The starting design is a nanobody that sits across a helix and several loops of its target, a glutathione peroxidase from Alphaproteobacteria.

Starting nanobody: QWQLVESGGGLVQAGGSLRLSCTASGFDISEFGMAWYRQTAGNEREWVAFISESDITMYAKSVKGRFTISRDNAKNTVYLQMNSLKPEDTAVYYCATSEGGGEDGDHTHWGQGTPVTVSS

Target: MRQKHISRRIWLNGLIAIGIAQIIIGRAAMAGDQATGDAYQFEFAALDGGKLPLSAWRGHPILVVNTASFCGYTPQYRDLEALWKQYRDRGVIVLGVPSNDFGQQEPGSATEIKQFCETNYDVDFPLTEKYRVVGADAHPFYRWAAGVLGEGGAPRWNFHKYLIGANGQLAGTWPSGVRPTDKAITGEIDTALAGK

Predicted complex (target, then binder):
Amino acid sequence: MRQKHISRRIWLNGLIAIGIAQIIIGRAAMAGDQATGDAYQFEFAALDGGKLPLSAWRGHPILVVNTASFCGYTPQYRDLEALWKQYRDRGVIVLGVPSNDFGQQEPGSATEIKQFCETNYDVDFPLTEKYRVVGADAHPFYRWAAGVLGEGGAPRWNFHKYLIGANGQLAGTWPSGVRPTDKAITGEIDTALAGK
Amino acid sequence: QWQLVESGGGLVQAGGSLRLSCTASGFDISEFGMAWYRQTAGNEREWVAFISESDITMYAKSVKGRFTISRDNAKNTVYLQMNSLKPEDTAVYYCATSEGGGEDGDHTHWGQGTPVTVSS
Repeated sequence: MRQKHISRRIWLNGLIAIGIAQIIIGRAAMAGDQATGDAYQFEFAALDGGKLPLSAWRGHPILVVNTASFCGYTPQYRDLEALWKQYRDRGVIVLGVPSNDFGQQEPGSATEIKQFCETNYDVDFPLTEKYRVVGADAHPFYRWAAGVLGEGGAPRWNFHKYLIGANGQLAGTWPSGVRPTDKAITGEIDTALAGK
Repeated sequence: QWQLVESGGGLVQAGGSLRLSCTASGFDISEFGMAWYRQTAGNEREWVAFISESDITMYAKSVKGRFTISRDNAKNTVYLQMNSLKPEDTAVYYCATSEGGGEDGDHTHWGQGTPVTVSS
């Protein structure tokens, strides 16, 4: 792997193979105290009270979207609701995460955000409390997703999408301009459902 | 070219009232949410009020019950009725809207601002 695609009588080579036993210890130490590094380690507070641990949806694909009430992309709430209605009976979760991080476009209280979403878009998929989604103070889920994807993996604006597959791993990411009902997103959701 | 022009600011005694206007050009306000922000010297802009394209309103706690946002789509104009004004309401007031569709996010359009001074 590290060395080019070479065929050698390699596998047992030696010396570093001897050091491999010690390297294996290092891998075991990483695995011992950490979760698998999947999304199920994270929990949000619900907008209307209570808790939303992602582990409650283990085995179910989860589309996570940071949202705002005063944004040019806010009509995408309609697409999210349509996607939720299309997929919820097949075990797909849509999770909205309100955030004021981009342009101060979610300044309202939890009660005001809830009323806005329900009245304007008939939203009935889960919503979290308002969170930071970028930077050092971002919710741990968002720091994890950015870490998995590397630089440029964090949301750049409102209505960024992450798909968590049925195995709890990050399966997709899309910027604000990709509508939730776009084939790029629904195709990955269908793939995640097929792998259940 | 999207433009927002605020008017109606001025000097008023505490307890008094003002009505701010924001006239838009280059777009139809009926299709967008509209907001008022305010700014004091040395501070970031502070959200004051929002009205959705469907006339759902939200207010900052400091102004709720005293300020009313409304709009007249036929005049392409958004209003902020400010009653029971306090010296703390002294600021430059900005109208804003947000245009989606950019590759790097949406673009927020701001007016030039209208100053409001509330004397004690």

The binder's A35, Y37 and F50 surround target F70. CDR2 lies along the target helix bearing F116, T119 and N120, while the glycine-rich CDR3 reaches target Y73, R156 and W157. All structures and binding effects here are computed, not measured. Each variant is built on and compared with the best design so far, called the reference.

The swap S54H, in CDR2, is predicted to bind worse. The serine hydrogen bonds to target N120, and a bulky ring may fit poorly in its place, but the variant cannot be placed reliably on the target.

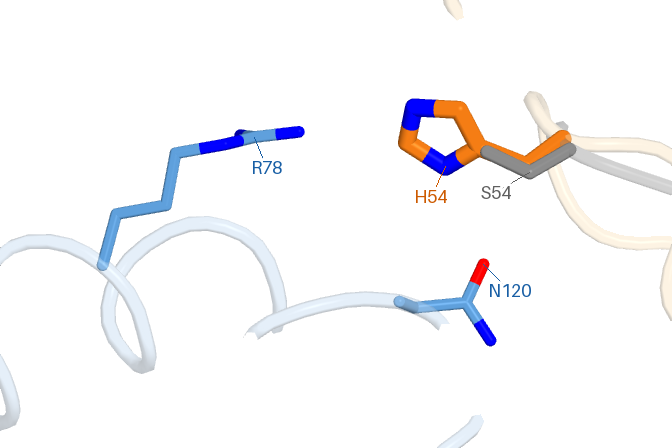
S54H beside target R78 and N120, with the old side chain gray, the new one orange and target residues blue. In every panel, a dashed line is a polar contact in that particular model; some don't hold up in repeat predictions, and the text doesn't count them.

With I56Q in CDR2 and D104A and D106M in CDR3, the modelled interface deteriorates. The original residues rest against target T119, R156 and W157, respectively. The new arrangement is uncertain, and no single swap can be blamed.

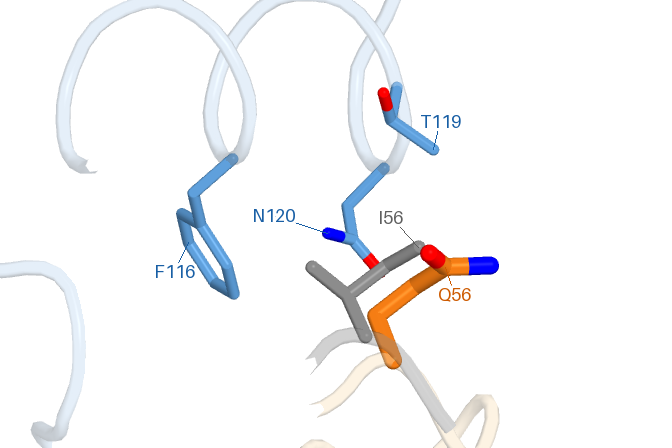
I56Q near target F116, T119 and N120.

Combining I56Q with M58K in CDR2 and E99F in CDR3 decreases predicted affinity. Binder M58 lies against target E112 and F116, whereas binder E99 only grazes target G72. Losing hydrophobic cover over the helix is a possible cause, though the variant has no dependable pose to inspect.

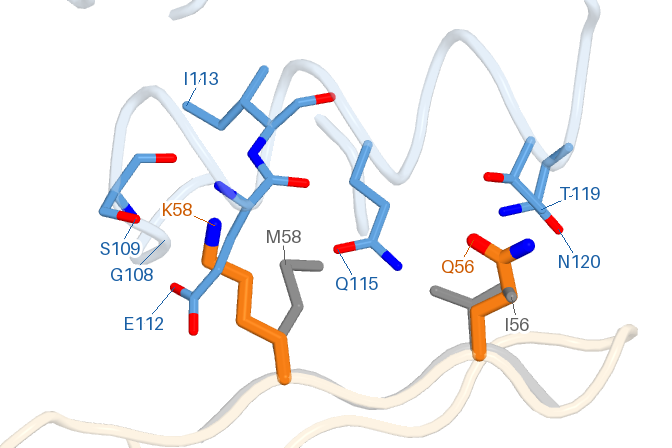
M58K and I56Q, laid onto the reference pose, near target E112, Q115 and T119.

G100L, in CDR3, is computed to be unfavorable. The glycine just brushes target G72 and Y73. Leucine's contacts cannot be assigned with confidence, so the cause remains open.

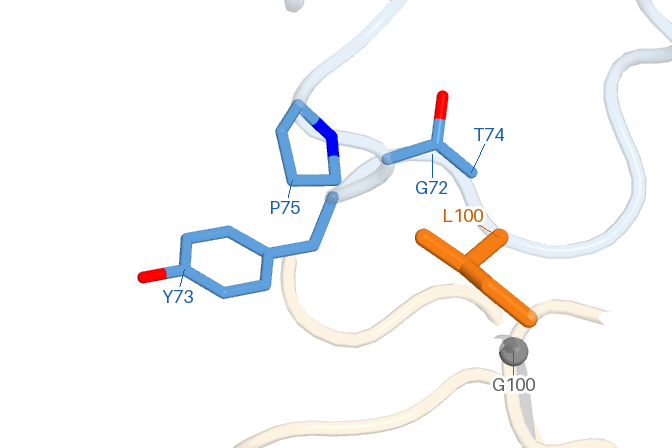
G100L near target G72, Y73 and P75.

With E53F in CDR2 and G100Q and E103D in CDR3, the modelled interaction gets much stronger. Binder F53 trades a hydrogen bond to target Y121 for packing against N120 and Y121, a natural role for an aromatic ring. Binder Q100 settles against target Y73. Where the binder's E103 had no steady partner, D103 meets target P175 and forms a backbone hydrogen bond with target S176.

Elsewhere, the backbones of binder S54 and G105 gain hydrogen bonds to target N120 and Y73, respectively, and binder I56 reaches target Q115. This comparison cannot apportion credit among the swaps, and all three enter the new reference.

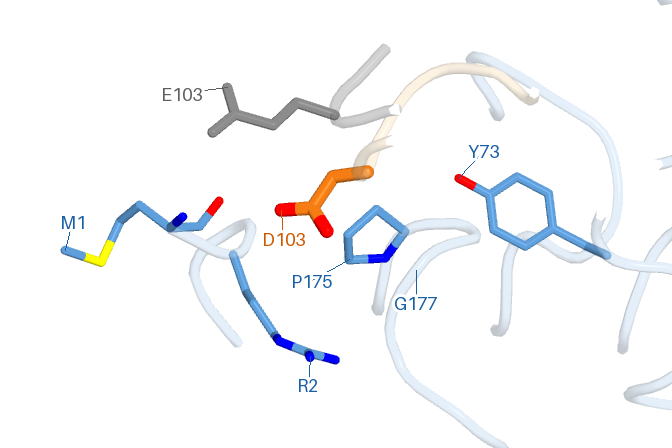
E103D near target Y73, P175 and G177.

Making I56W, Q100L and D106W together sharply decreases predicted affinity. In the reference, binder I56 lies on the helix and Q100 on target Y73. Binder D106 nestles among target C71, G72, Y73 and W157, hydrogen bonding to the target's G72 backbone, Q105 and W157. Tryptophan is unlikely to reproduce that compact polar network, but the variant's placement is unresolved and any of the swaps may contribute.

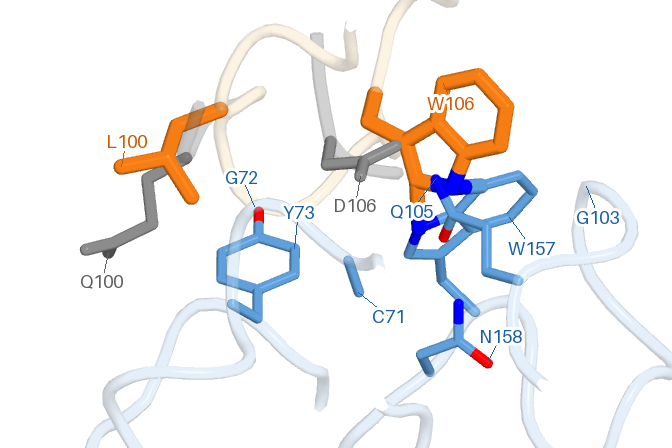
D106W and Q100L with target G72, Y73, Q105 and W157.

The variant carrying T57R in CDR2 with G105E and D106N in CDR3 is predicted to bind far worse. Binder position 57 hardly meets target E112 either way. Binder E105 loses the glycine's backbone bond to target Y73, and N106 retains only a glancing contact with target G72. The loop's contacts shift too, with binder Q100 leaving target Y73 for P75. Asparagine resembles aspartate in shape, but it is neutral and replaces an acceptor with a donor, which may undo the network.

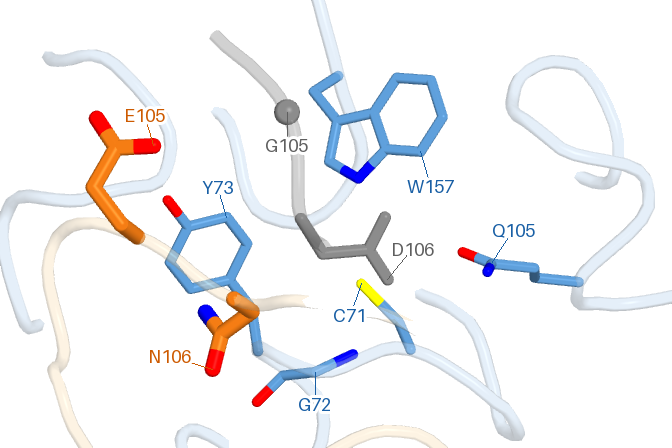
D106N and G105E near target G72, Y73, Q105 and W157.

S54R, G101Y and G105Y together weaken the modelled interaction. Binder R54 keeps the backbone bond to target N120, and Y105 keeps its own to target Y73 while adding contact with target W157. However, the side-chain bond to target N120 disappears, as do binder position 101's bond to target Y73 and binder D103's contact with target P175. The added bulk apparently does not repay these losses.

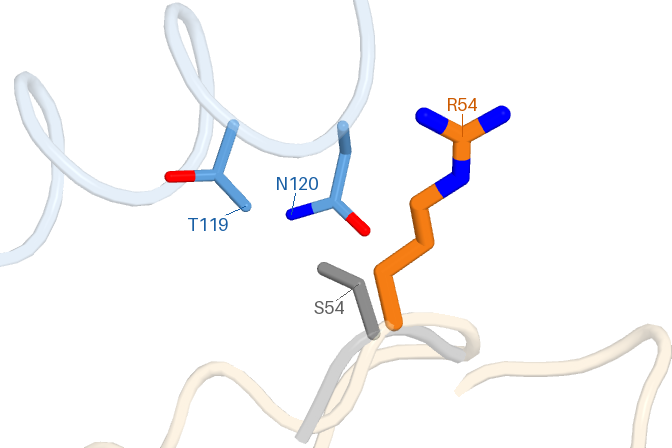
S54R beside target T119 and N120.

With D106A alone, the modelled interface deteriorates greatly. Alanine still touches target Y73 and W157, but the hydrogen bonds to target G72, Q105 and W157 are gone. This swap isolates the aspartate and suggests that its value lies in the carboxylate, which can accept bonds from several donors at once.

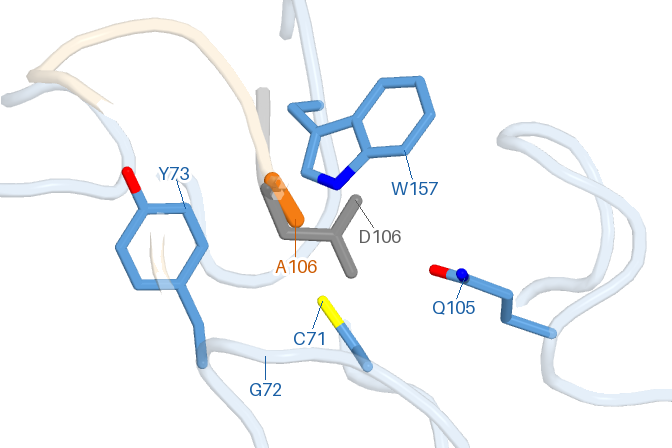
D106A among target C71, G72, Y73, Q105 and W157.

G102F, in CDR3, is computed to be strongly unfavorable. The glycine's backbone bond to target Y73 gives way to faint contact with target Y73 and G177. Binder G105 also loses its bond to Y73, although binder D103 gains one. Glycine allows backbone angles that are difficult for other residues, and the loop may need that freedom here.

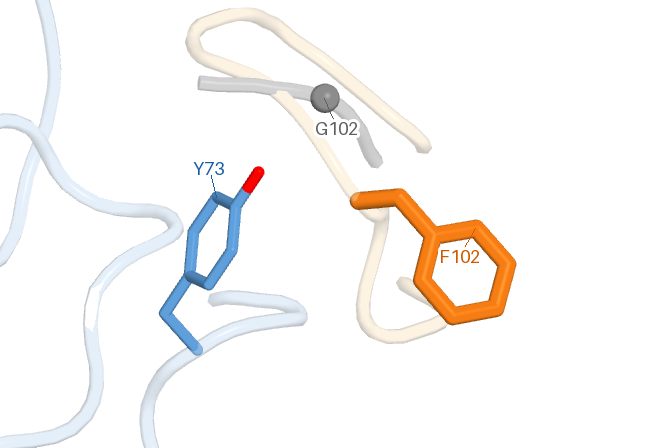
G102F beside target Y73.

T97M, at the base of CDR3, leaves predicted affinity about the same. Both side chains merely skim target F70, so the longer one adds no evident contact. The reference keeps threonine.

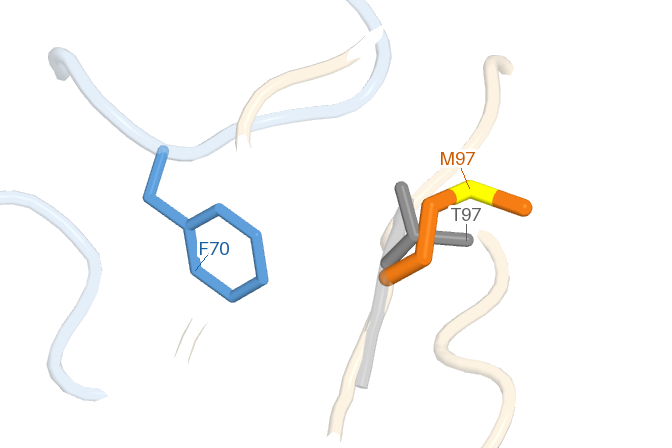
T97M near target F70.

After Q100V, the modelled interaction gets much weaker. Glutamine lies against target Y73, whereas valine scarcely reaches target G72. Binder D103 also leaves target P175, and binder D104 loses its salt bridge to target R156. Together with the earlier leucine swap, this suggests that a long polar side chain supports the loop better than a branched hydrophobic one.

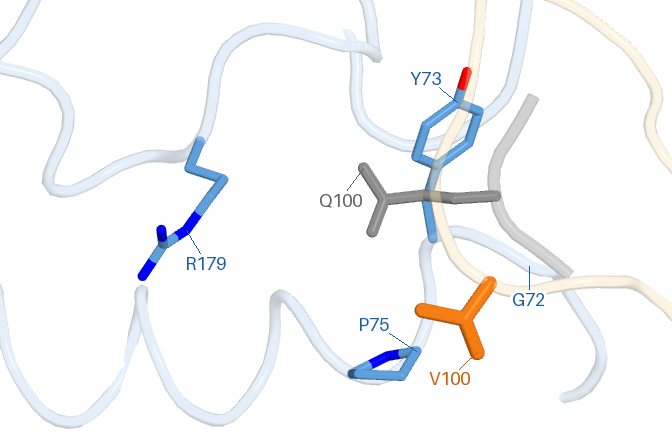
Q100V near target G72, Y73, P75 and R179.

S54K increases predicted affinity. Lysine gives up serine's side-chain bond to target N120 but keeps the backbone bond and lies along target T119 and N120. The backbone of binder Y59 also gains a bond to target E112. A flexible chain may follow the helix better than histidine's ring, although histidine was tried in an earlier reference and arginine only alongside other swaps. K54 is carried forward.

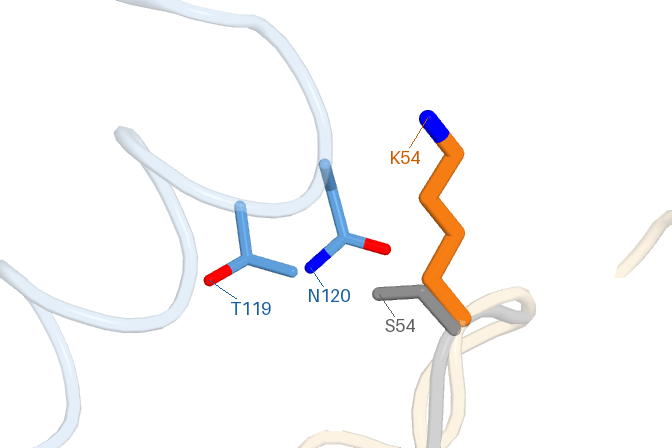
S54K beside target T119 and N120.

With G33N, in CDR1, the design is predicted to bind much worse. Asparagine makes fuller contact with target F70 than glycine does, yet binder Q100 moves from target Y73 to P75. Binder D103 releases target P175, and binder Y59 loses its bond to target E112. A local gain seems to come at the expense of the other loops.

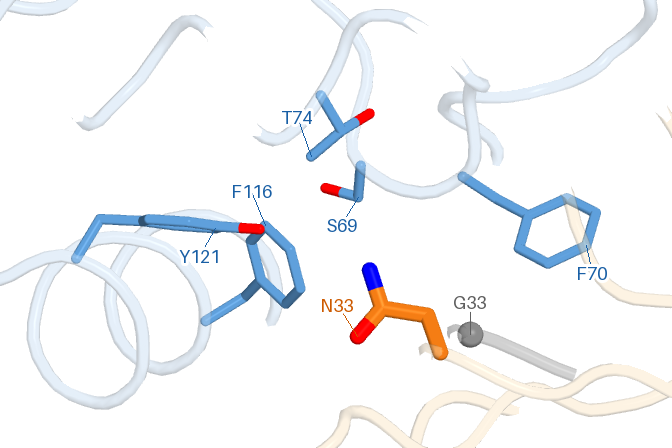
G33N near target S69, F70, F116 and Y121.

The CDR3 swap T108V is computed to be roughly neutral. Threonine and the similarly shaped valine both sit at the fringe of target Q105. Binder S98 exchanges its bond to target Q105 for one to the target's G72 backbone and gains contact with target F70. The reference is unchanged.

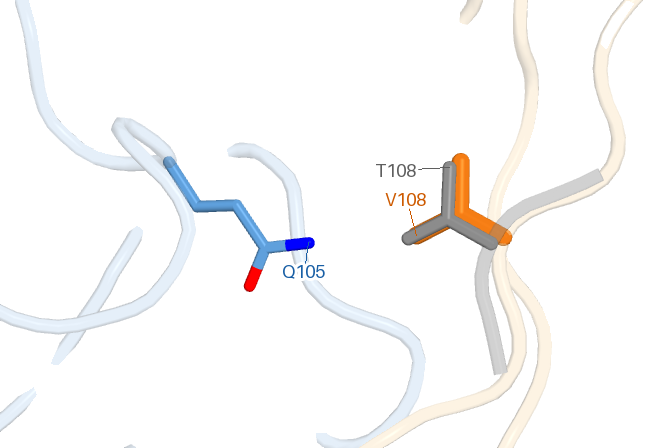
T108V near target Q105.

F50R, in CDR2, makes the modelled interface deteriorate severely. The phenylalanine sits against target S69, F70 and F116, joining an aromatic cluster. No reliable pose emerges with arginine, but burying a charge among those rings would probably be costly.

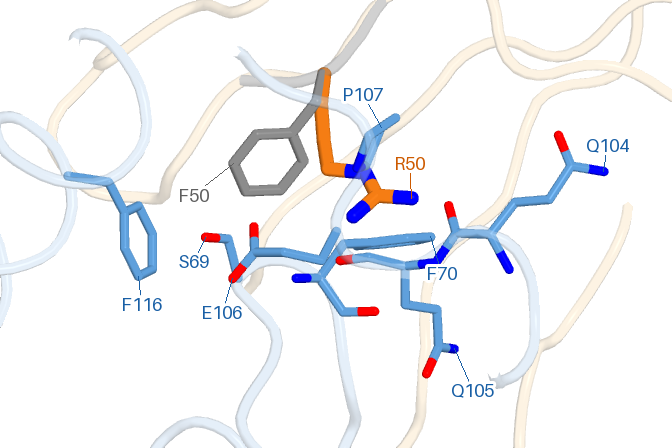
F50R, laid onto the reference pose, near target S69, F70 and F116.

With I56V, the modelled interface improves. Both residues lie against target Q115, F116 and T119, so the contacts do not explain the gain. Valine keeps the branched hydrophobic character with one carbon fewer and may simply fit more easily. This variant becomes the reference.

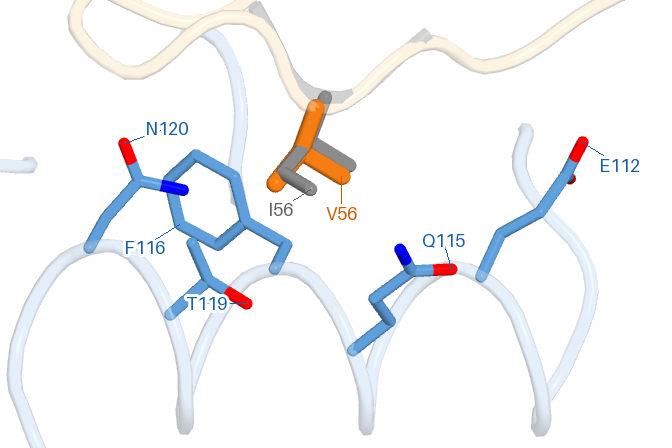
I56V beside target Q115, F116 and T119.

When G33N is made in this reference, predicted affinity decreases steeply. Asparagine now bonds to the target's S69 backbone as well as touching F70. Once again, binder Q100 leaves target Y73 and binder D103 leaves target P175, while binder G101 switches its bond from target Y73 to G72. Seeing CDR3 disturbed in both backgrounds suggests that it needs the room glycine leaves.

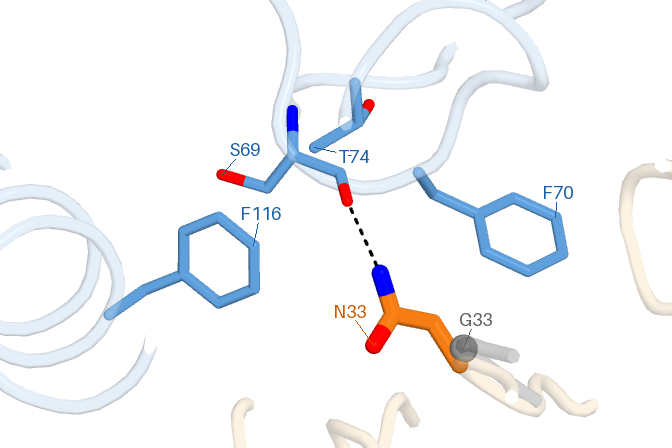
G33N near target S69, F70, T74 and F116.

The best design overall carries E53F, S54K, I56V, G100Q and E103D, and is predicted to bind far better than the start, with a confidently modelled interface.

Final nanobody: QWQLVESGGGLVQAGGSLRLSCTASGFDISEFGMAWYRQTAGNEREWVAFISFKDVTMYAKSVKGRFTISRDNAKNTVYLQMNSLKPEDTAVYYCATSEQGGDDGDHTHWGQGTPVTVSS

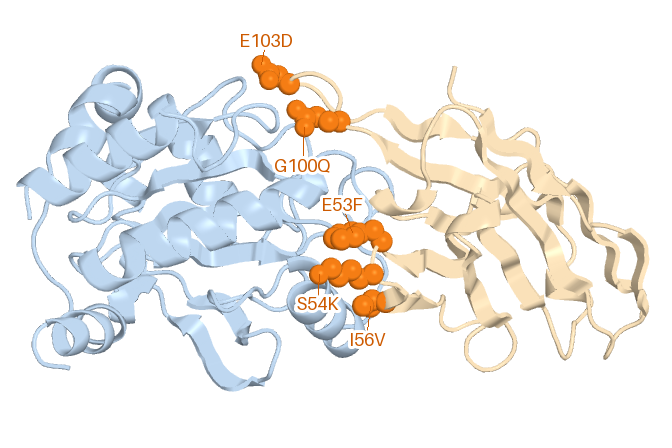
The final complex, with the target pale blue, the binder pale orange and side chains that differ from the start as orange spheres.

Against this target, the predictions favor a hydrophobic center, with binder F50 against target F70 and F116, supported by binder A35, Y37 and M58. Along the helix, they favor a compact hydrophobic residue at binder position 56 and a flexible lysine at 54. An aromatic residue at 53 and aspartate at 103 belong to the best combination, though neither is tested alone.

In CDR3, the predictions favor glutamine at 100 against target Y73, aspartate at 106 for its hydrogen bond network, and glycine at 102. Binder G101 and G105 also bond to target Y73, and binder D104 pairs with target R156, but these are varied only in combination. The changes to avoid are a charge at binder position 50, branched hydrophobic residues at 100, loss of the carboxylate at 106, and added bulk at 33 or 102, even when it creates a new local contact.